# Nanobody substitutions against a Flavobacteriaceae protein

The target is a carboxypeptidase regulatory-like domain-containing protein from Flavobacteriaceae.

Target sequence: MTGNKTITIAVLLVTLSSCISRLEQHALYGTVVNMQKHPIANCTIGETTTDSSGYFYLPEKRYNQFLLSELFIMEAPPIAYNIPVKKEGYKTTYISFINPRGGGTKKGASRNLDTIYLKKKINYRTNE

Starting nanobody, numbered sequentially along its chain: QVQLQESGGGLVQAGGSLRLSCAASGSISSFLFIDWDRQAPGKQRELVATIFLDGGTLYADSVKGRFTISRDNAKNTVYLQMNSLKPEDTAVYYCNARRPKGGSKLQSYWGQGTQVTVSS

Predicted complex (target, then binder):
């Protein structure tokens, strides 16, 4: 006699605990070069560095959100990132992204950044 | 473990064409970067062309407009079409490829090279 109420409560608890996975940061890949198109090794990009040929990779980052919390929030939170590309003797540049409508739910989001150019600092004289 | 094998090198007269192939022993669909590099005797290795996972390409200025990199995922093969060859293109040509091996790290694979000789 109480089995229908118990099943209904169990189904409700499962649905309340369900999660959806959303994009926080794309997977990012590309190369870093100087203005003469020579690769820059050991350039810092977030938690990674470029290899001996100037290539880098950052894996996709995602976050989990309870399914029911999206019913109270009409849109997903905005996503933004601004990742510094750093090497001693070079001006820092940034990998930037913003989506005010938030991260999608589809896995495997990536950005090919192609070639990132770093400029040497002007007050750094190499001919001396 | 993926092995890369270059083929299609040889002797060609200036102005001629060659097509290099880089055959992989496994799927190439996971590689973020697939390159052709070259090294002439007494010179440092230089990048010739790159094809990215998404199909984007890069070329060295010295070959732009003459060389074309392409890929065939079904055949696990990358090609370098070399047109309007010059004696300066004489080198050993290597393919190499990089894919994620965990976290942010890349695993690199290199072929053994194929000789291209352009006679004047």
């Amino acid at each position: 006699m109480t089995g229908n109420k118990t099943i209904t409560i169990a189904v409700l608890l499962v649905t309340l605990s369900s999660c959806i996975s959303r994009l926080e940061q794309h997977a990012l890949y590309g190369t870093v070069v100087n203005m003469q198109k020579h690769p820059i090794a050991n350039c810092t990009i977030g938690e990674t560095t470029t290899d001996s040929s100037g290539y880098f990779y950052l894996p996709e980052k995602r976050y989990n959100q309870f399914l029911l919390s999206e019913l109270f929030i009409m849109e997903a939170p905005p996503i933004a990132y601004n990742i510094p590309v750093k090497k001693e003797g070079y001006k820092t540049t940034y990998i930037s992204f913003i989506n005010p409508r938030g991260g999608g739910t589809k896995k495997g989001a990536s950005r090919n950044l192609d070639t990132i150019y770093l400029k040497k600092k002007i007050n750094y004289r190499t001919n001396e | 473990q993926v092995q890369l094998q270059e083929s299609g090198g040889g002797l060609v007269q200036a102005g001629g064409s060659l097509r290099l192939s880089c055959a992989a022993s496994g799927s190439i669909s996971s590689f973020l970067f697939i390159d052709w590099d070259r090294q002439a005797p007494g010179k440092q290795r230089e990048l010739v062309a790159t094809i990215f996972l998404d199909g984007g390409t890069l070329y060295a200025d010295s070959v732009k407009g003459r060389f074309t990199i392409s890929r065939d995922n079904a055949k696990n093969t990358v090609y370098l079409q070399m047109n309007s060859l010059k004696p300066e293109d004489t080198a050993v040509y290597y393919c190499n490829a990089r894919r994620p091996k965990g976290g942010s790290k890349l695993q690199s694979y290199w072929g053994q090279g194929t000789q291209v000789t352009v006679s004047s």

Nothing here has been measured: all structures and effects on binding are computed predictions.

## CDR3 and CDR1 contacts

The first step, Ser104→Leu in the binder's CDR3, leaves predicted binding essentially as it was. Serine rests against target Thr48, and the longer leucine also reaches target Glu47 and Pro59. The extra contact brings no clear benefit, so the starting sequence remains the working design.

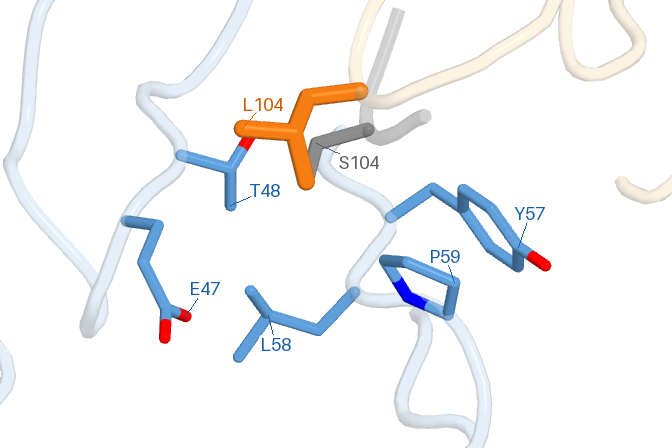
Ser104→Leu near target Glu47, Thr48 and Pro59, with the old side chain gray, the new one orange and target residues blue. Throughout, dashed lines are the polar contacts of just the one model drawn; some don't hold up in repeat predictions, and the text doesn't count them.

With Phe33→Val + Asp35→Phe in CDR1, the binder is predicted to hold the target about as firmly, and the pair is not kept. Val33 retains target Tyr55 but loses Tyr29 and Gly30. Phe35 gives up aspartate's hydrogen bond to target Tyr55, while lying against that ring and Ser53. Binder Phe52 gains target Gly30 and Tyr55 but loses Asp114, and binder Arg98 loses its packing on target Tyr55. Gains and losses appear to balance.

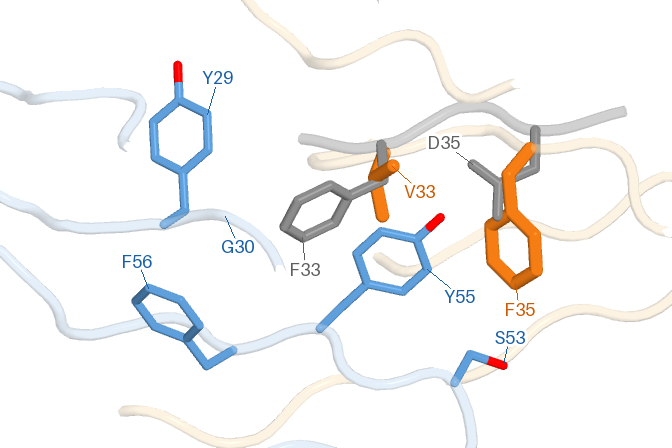
Phe33→Val + Asp35→Phe near target Tyr29, Gly30, Ser53 and Tyr55.

## Around target Tyr29, Tyr55 and Tyr57

Taken together, Phe52→Asn + Ser104→Ile appear to disfavor predicted binding strongly. Phe52, in CDR2, originally lies against target Tyr29, Asn112 and Asp114, and Ser104 against target Thr48. The variant cannot be placed reliably, and this step cannot apportion the loss between the two substitutions.

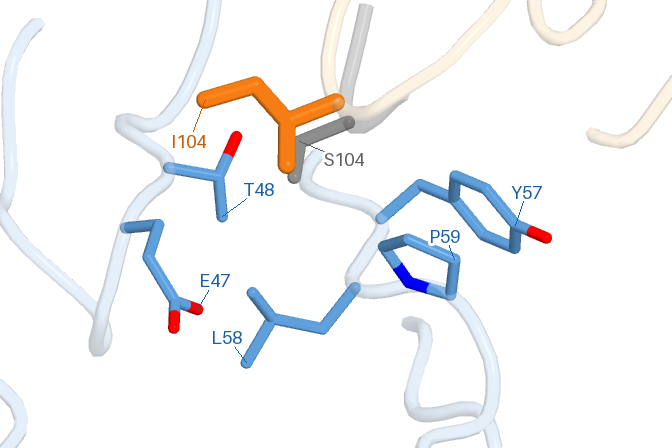
The Ser104→Ile substitution near target Glu47, Thr48 and Pro59.

Phe33→Pro sharply reduces predicted binding, leaving no dependable bound arrangement. The phenylalanine spans target Tyr29, Gly30 and Tyr55. Proline probably cannot cover that surface, and it also constrains the CDR1 backbone.

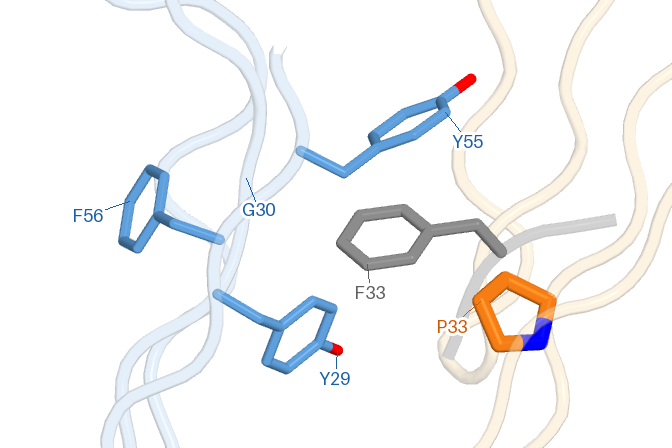
Phe33→Pro laid onto the earlier design's pose, near target Tyr29, Gly30 and Tyr55.

With Pro100→Phe, the binder is expected to hold the target far less firmly. Pro100 sits against target Tyr57, whereas the variant's position is uncertain. Phenylalanine may be too bulky here, or CDR3 may depend on proline's rigidity.

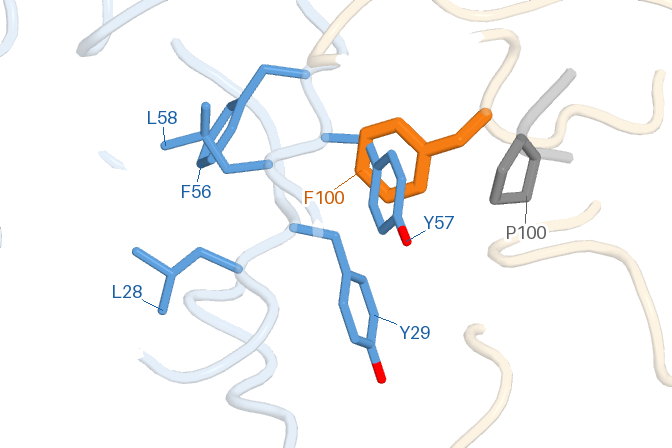
Pro100→Phe laid onto the earlier design's pose, near target Tyr29 and Tyr57.

Taken on its own, Asp54→Asn is strongly unfavorable for modelled binding. This CDR2 aspartate touches and hydrogen-bonds to target Asn112, and no trustworthy complex emerges without it. Because asparagine is similar in size, the carboxylate's charge or hydrogen-bond acceptance probably matters.

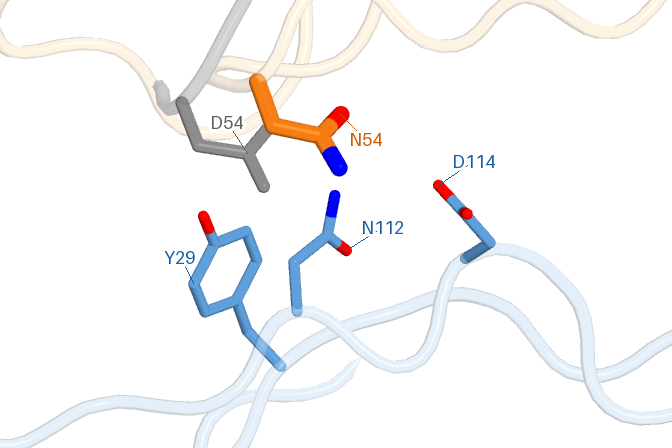
Asp54→Asn near target Tyr29, Asn112 and Asp114.

Phe33→Val alone greatly reduces predicted binding. The ring that covers target Tyr29, Gly30 and Tyr55 is gone, and the binder finds no convincing placement. Valine is tolerated alongside Asp35→Phe, which suggests that a ring at binder position 35 can compensate for the one removed at 33.

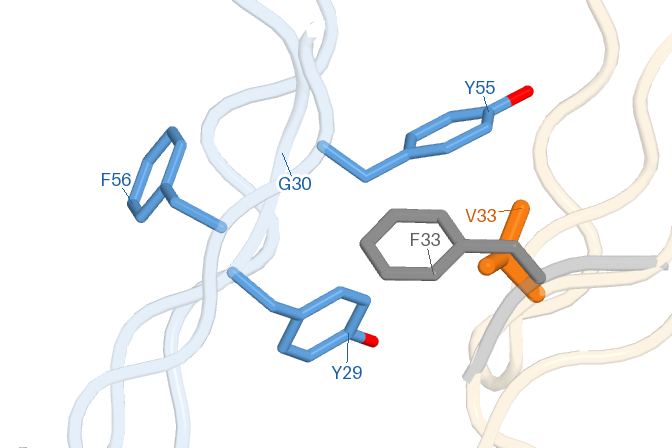
Phe33→Val laid onto the earlier design's pose, near target Tyr29, Gly30 and Tyr55.

With only Phe52→Asn, the binder's predicted hold is far weaker, again without a reliable complex. A small amide seems unable to replace the ring against target Tyr29, Asn112 and Asp114. This substitution suffices to explain the earlier paired loss, leaving the effect of Ser104→Ile unknown.

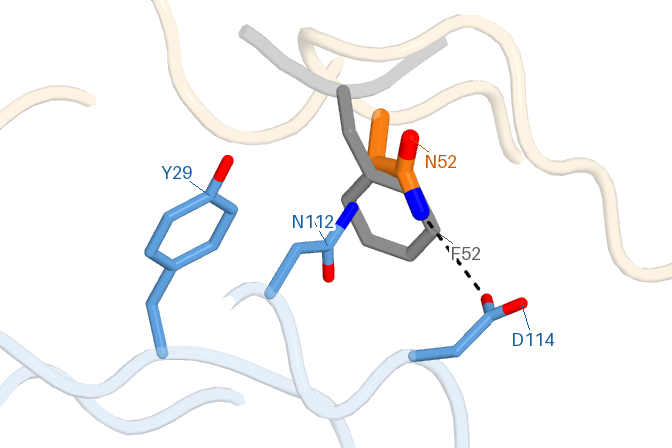
Phe52→Asn near target Tyr29, Asn112 and Asp114.

## The CDR1 and CDR3 margins

On its own, Ser30→Asp appears to favor binding in the model, and it enters the working design. Neither residue at this CDR1 position touches the target consistently, so the contacts do not explain the gain.

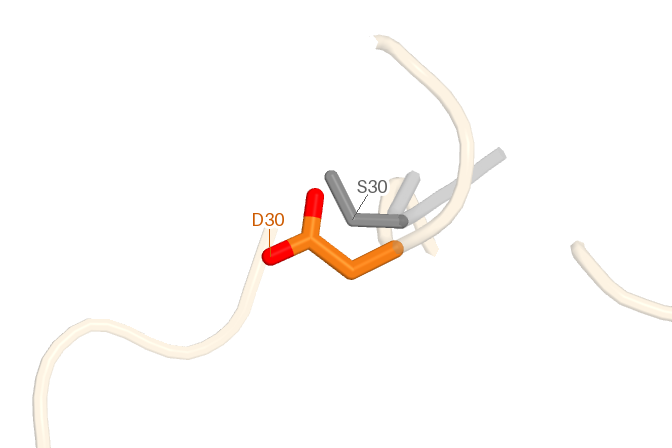
Ser30→Asp, with no target residue close enough to be drawn.

Gly103→Met reduces predicted binding and is dropped. Both residues merely graze target Tyr57 and Pro59, so the contacts offer no explanation. CDR3 may benefit from glycine's backbone freedom.

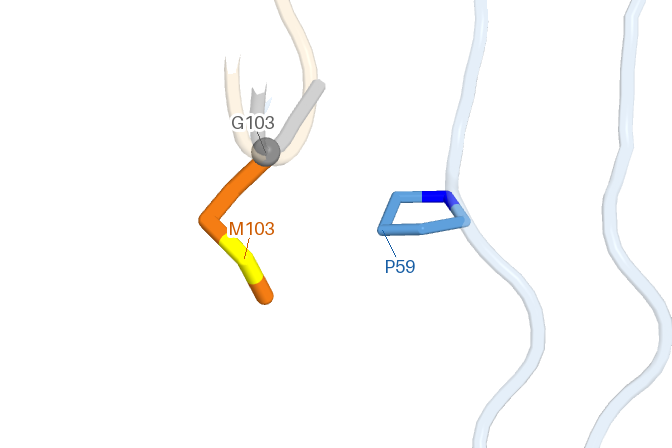
Gly103→Met near target Pro59.

## CDR2 and the neighboring CDR1 positions

With Phe52→Ser, the binder is predicted to hold the target much less firmly, and its placement becomes unreliable. Like asparagine, serine is small and polar, and presumably leaves the surface at target Tyr29, Asn112 and Asp114 uncovered.

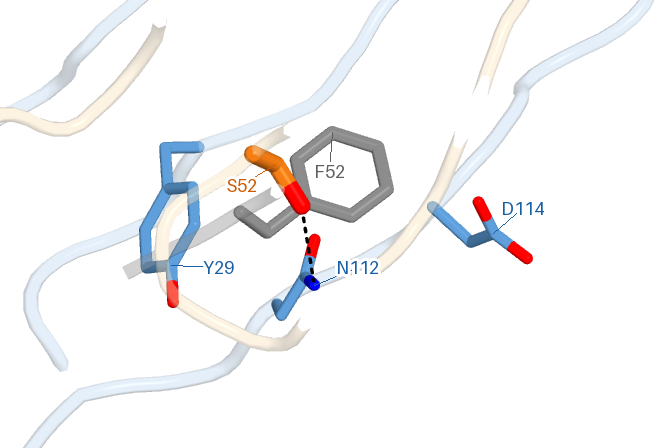
Phe52→Ser near target Tyr29, Asn112 and Asp114.

As a pair, Asp35→Pro + Phe52→Tyr appear to favor predicted binding, and both join the working design. Pro35 still touches target Tyr55 but loses the hydrogen bond. Tyr52 preserves phenylalanine's packing and adds hydrogen bonds to target Thr31 and the Asp114 backbone, as its hydroxyl allows. Binder Leu58 now meets target Thr31, and binder Asp61 packs against its salt-bridge partner, target Lys37, although that lysine also lies near the like-charged binder Lys64. The new hydrogen bonds are a plausible source of the gain, but neither substitution is tested alone.

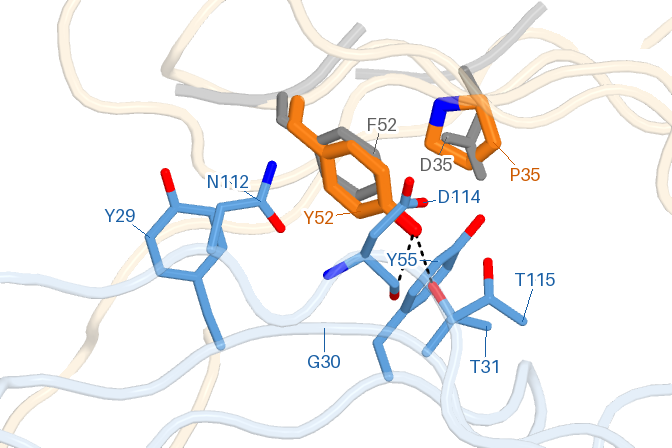
Asp35→Pro + Phe52→Tyr near target Tyr29, Thr31, Tyr55, Asn112 and Asp114.

Tyr52→Arg sharply reduces predicted binding. Arginine forms a salt bridge with target Asp114, but tyrosine's packing and hydrogen bonds disappear. Binder Leu58 also leaves target Thr31, while binder Ser104 gains a backbone hydrogen bond to target Thr48. Charge pairing seems a poor replacement for the aromatic ring.

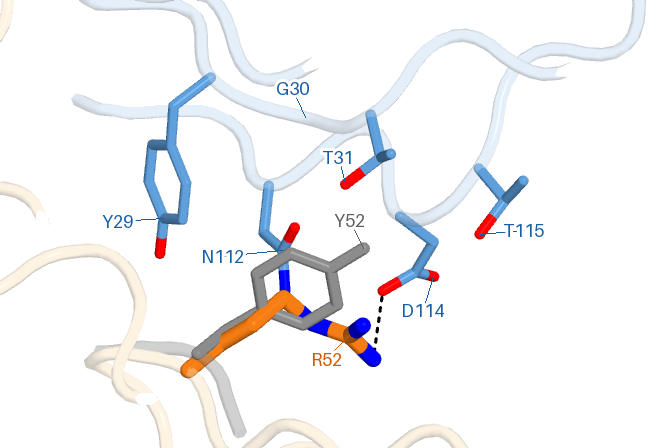
Tyr52→Arg near target Tyr29, Thr31, Asn112 and Asp114.

With Asp54→Phe, the binder's expected hold on the target weakens, and aspartate stays. Phenylalanine loses the hydrogen bond and packing with target Asn112 and only brushes target Tyr29 and Ser110. Together with the asparagine result, this suggests a specific preference for the carboxylate.

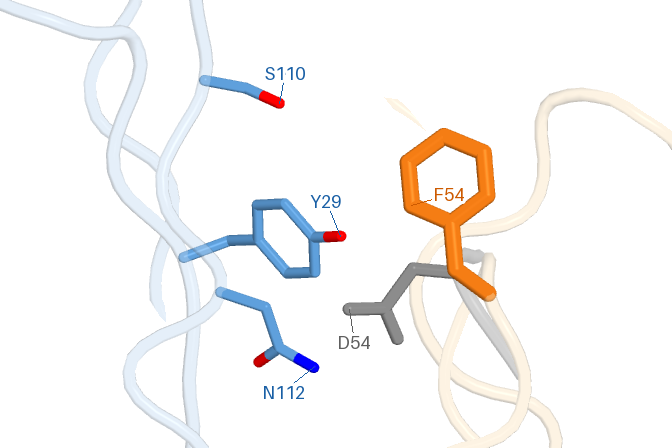
Asp54→Phe near target Tyr29, Ser110 and Asn112.

Taken on its own, Leu32→Tyr appears to favor modelled binding and is carried forward. Both side chains lie against target Tyr29 and Tyr57. The partners are unchanged, but a broad aromatic ring may fit these tyrosines better than leucine does.

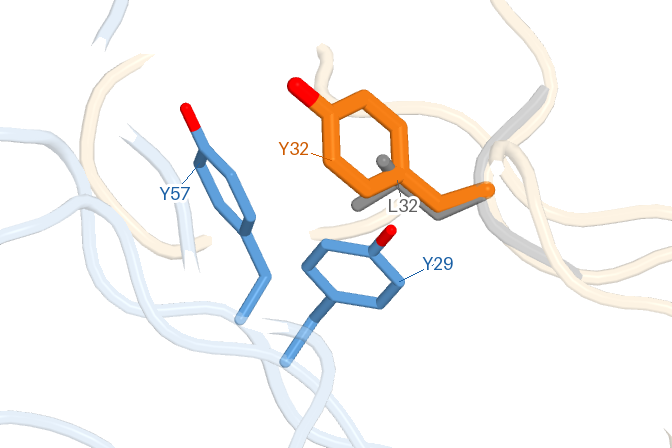
Leu32→Tyr near target Tyr29 and Tyr57.

## The whole interface

The best design overall carries Ser30→Asp + Leu32→Tyr + Asp35→Pro + Phe52→Tyr. Its predicted binding is far better than that of the starting nanobody, and its modelled interface is moderately confident.

Final sequence: QVQLQESGGGLVQAGGSLRLSCAASGSISDFYFIPWDRQAPGKQRELVATIYLDGGTLYADSVKGRFTISRDNAKNTVYLQMNSLKPEDTAVYYCNARRPKGGSKLQSYWGQGTQVTVSS

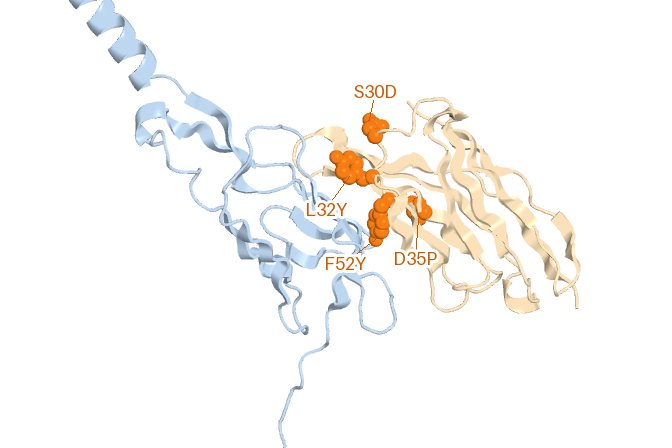
The final complex, with the target pale blue, the binder pale orange and side chains that differ from the start as orange spheres.

The predictions favor aromatic side chains against the target's exposed Tyr29, Tyr55 and Tyr57, supplied by binder Tyr32, Phe33 and Tyr52. Binder position 52 appears to need a ring, and tyrosine there also hydrogen-bonds to target Thr31 and the Asp114 backbone. The binder does best with Asp54 facing target Asn112, compact Pro100 against target Tyr57, Gly103 in CDR3 and, for unexplained reasons, Asp30. Binder position 35 accepts aspartate, proline or phenylalanine in the combinations tried.

Other modelled contacts remain untested by substitution. These include salt bridges from binder Arg98 to target Asp51 and from binder Asp61 to target Lys37, a hydrogen bond from binder Thr50 to target Tyr55, and binder Leu106 lying across target Tyr55, Phe56 and Tyr57.

The predictions argue against small polar residues or arginine at binder position 52, removing the ring at 33 without a compensating one, replacing Asp54 with asparagine or phenylalanine, and adding bulk at 100 or 103. Extra hydrophobic reach at 104 offers no clear predicted benefit.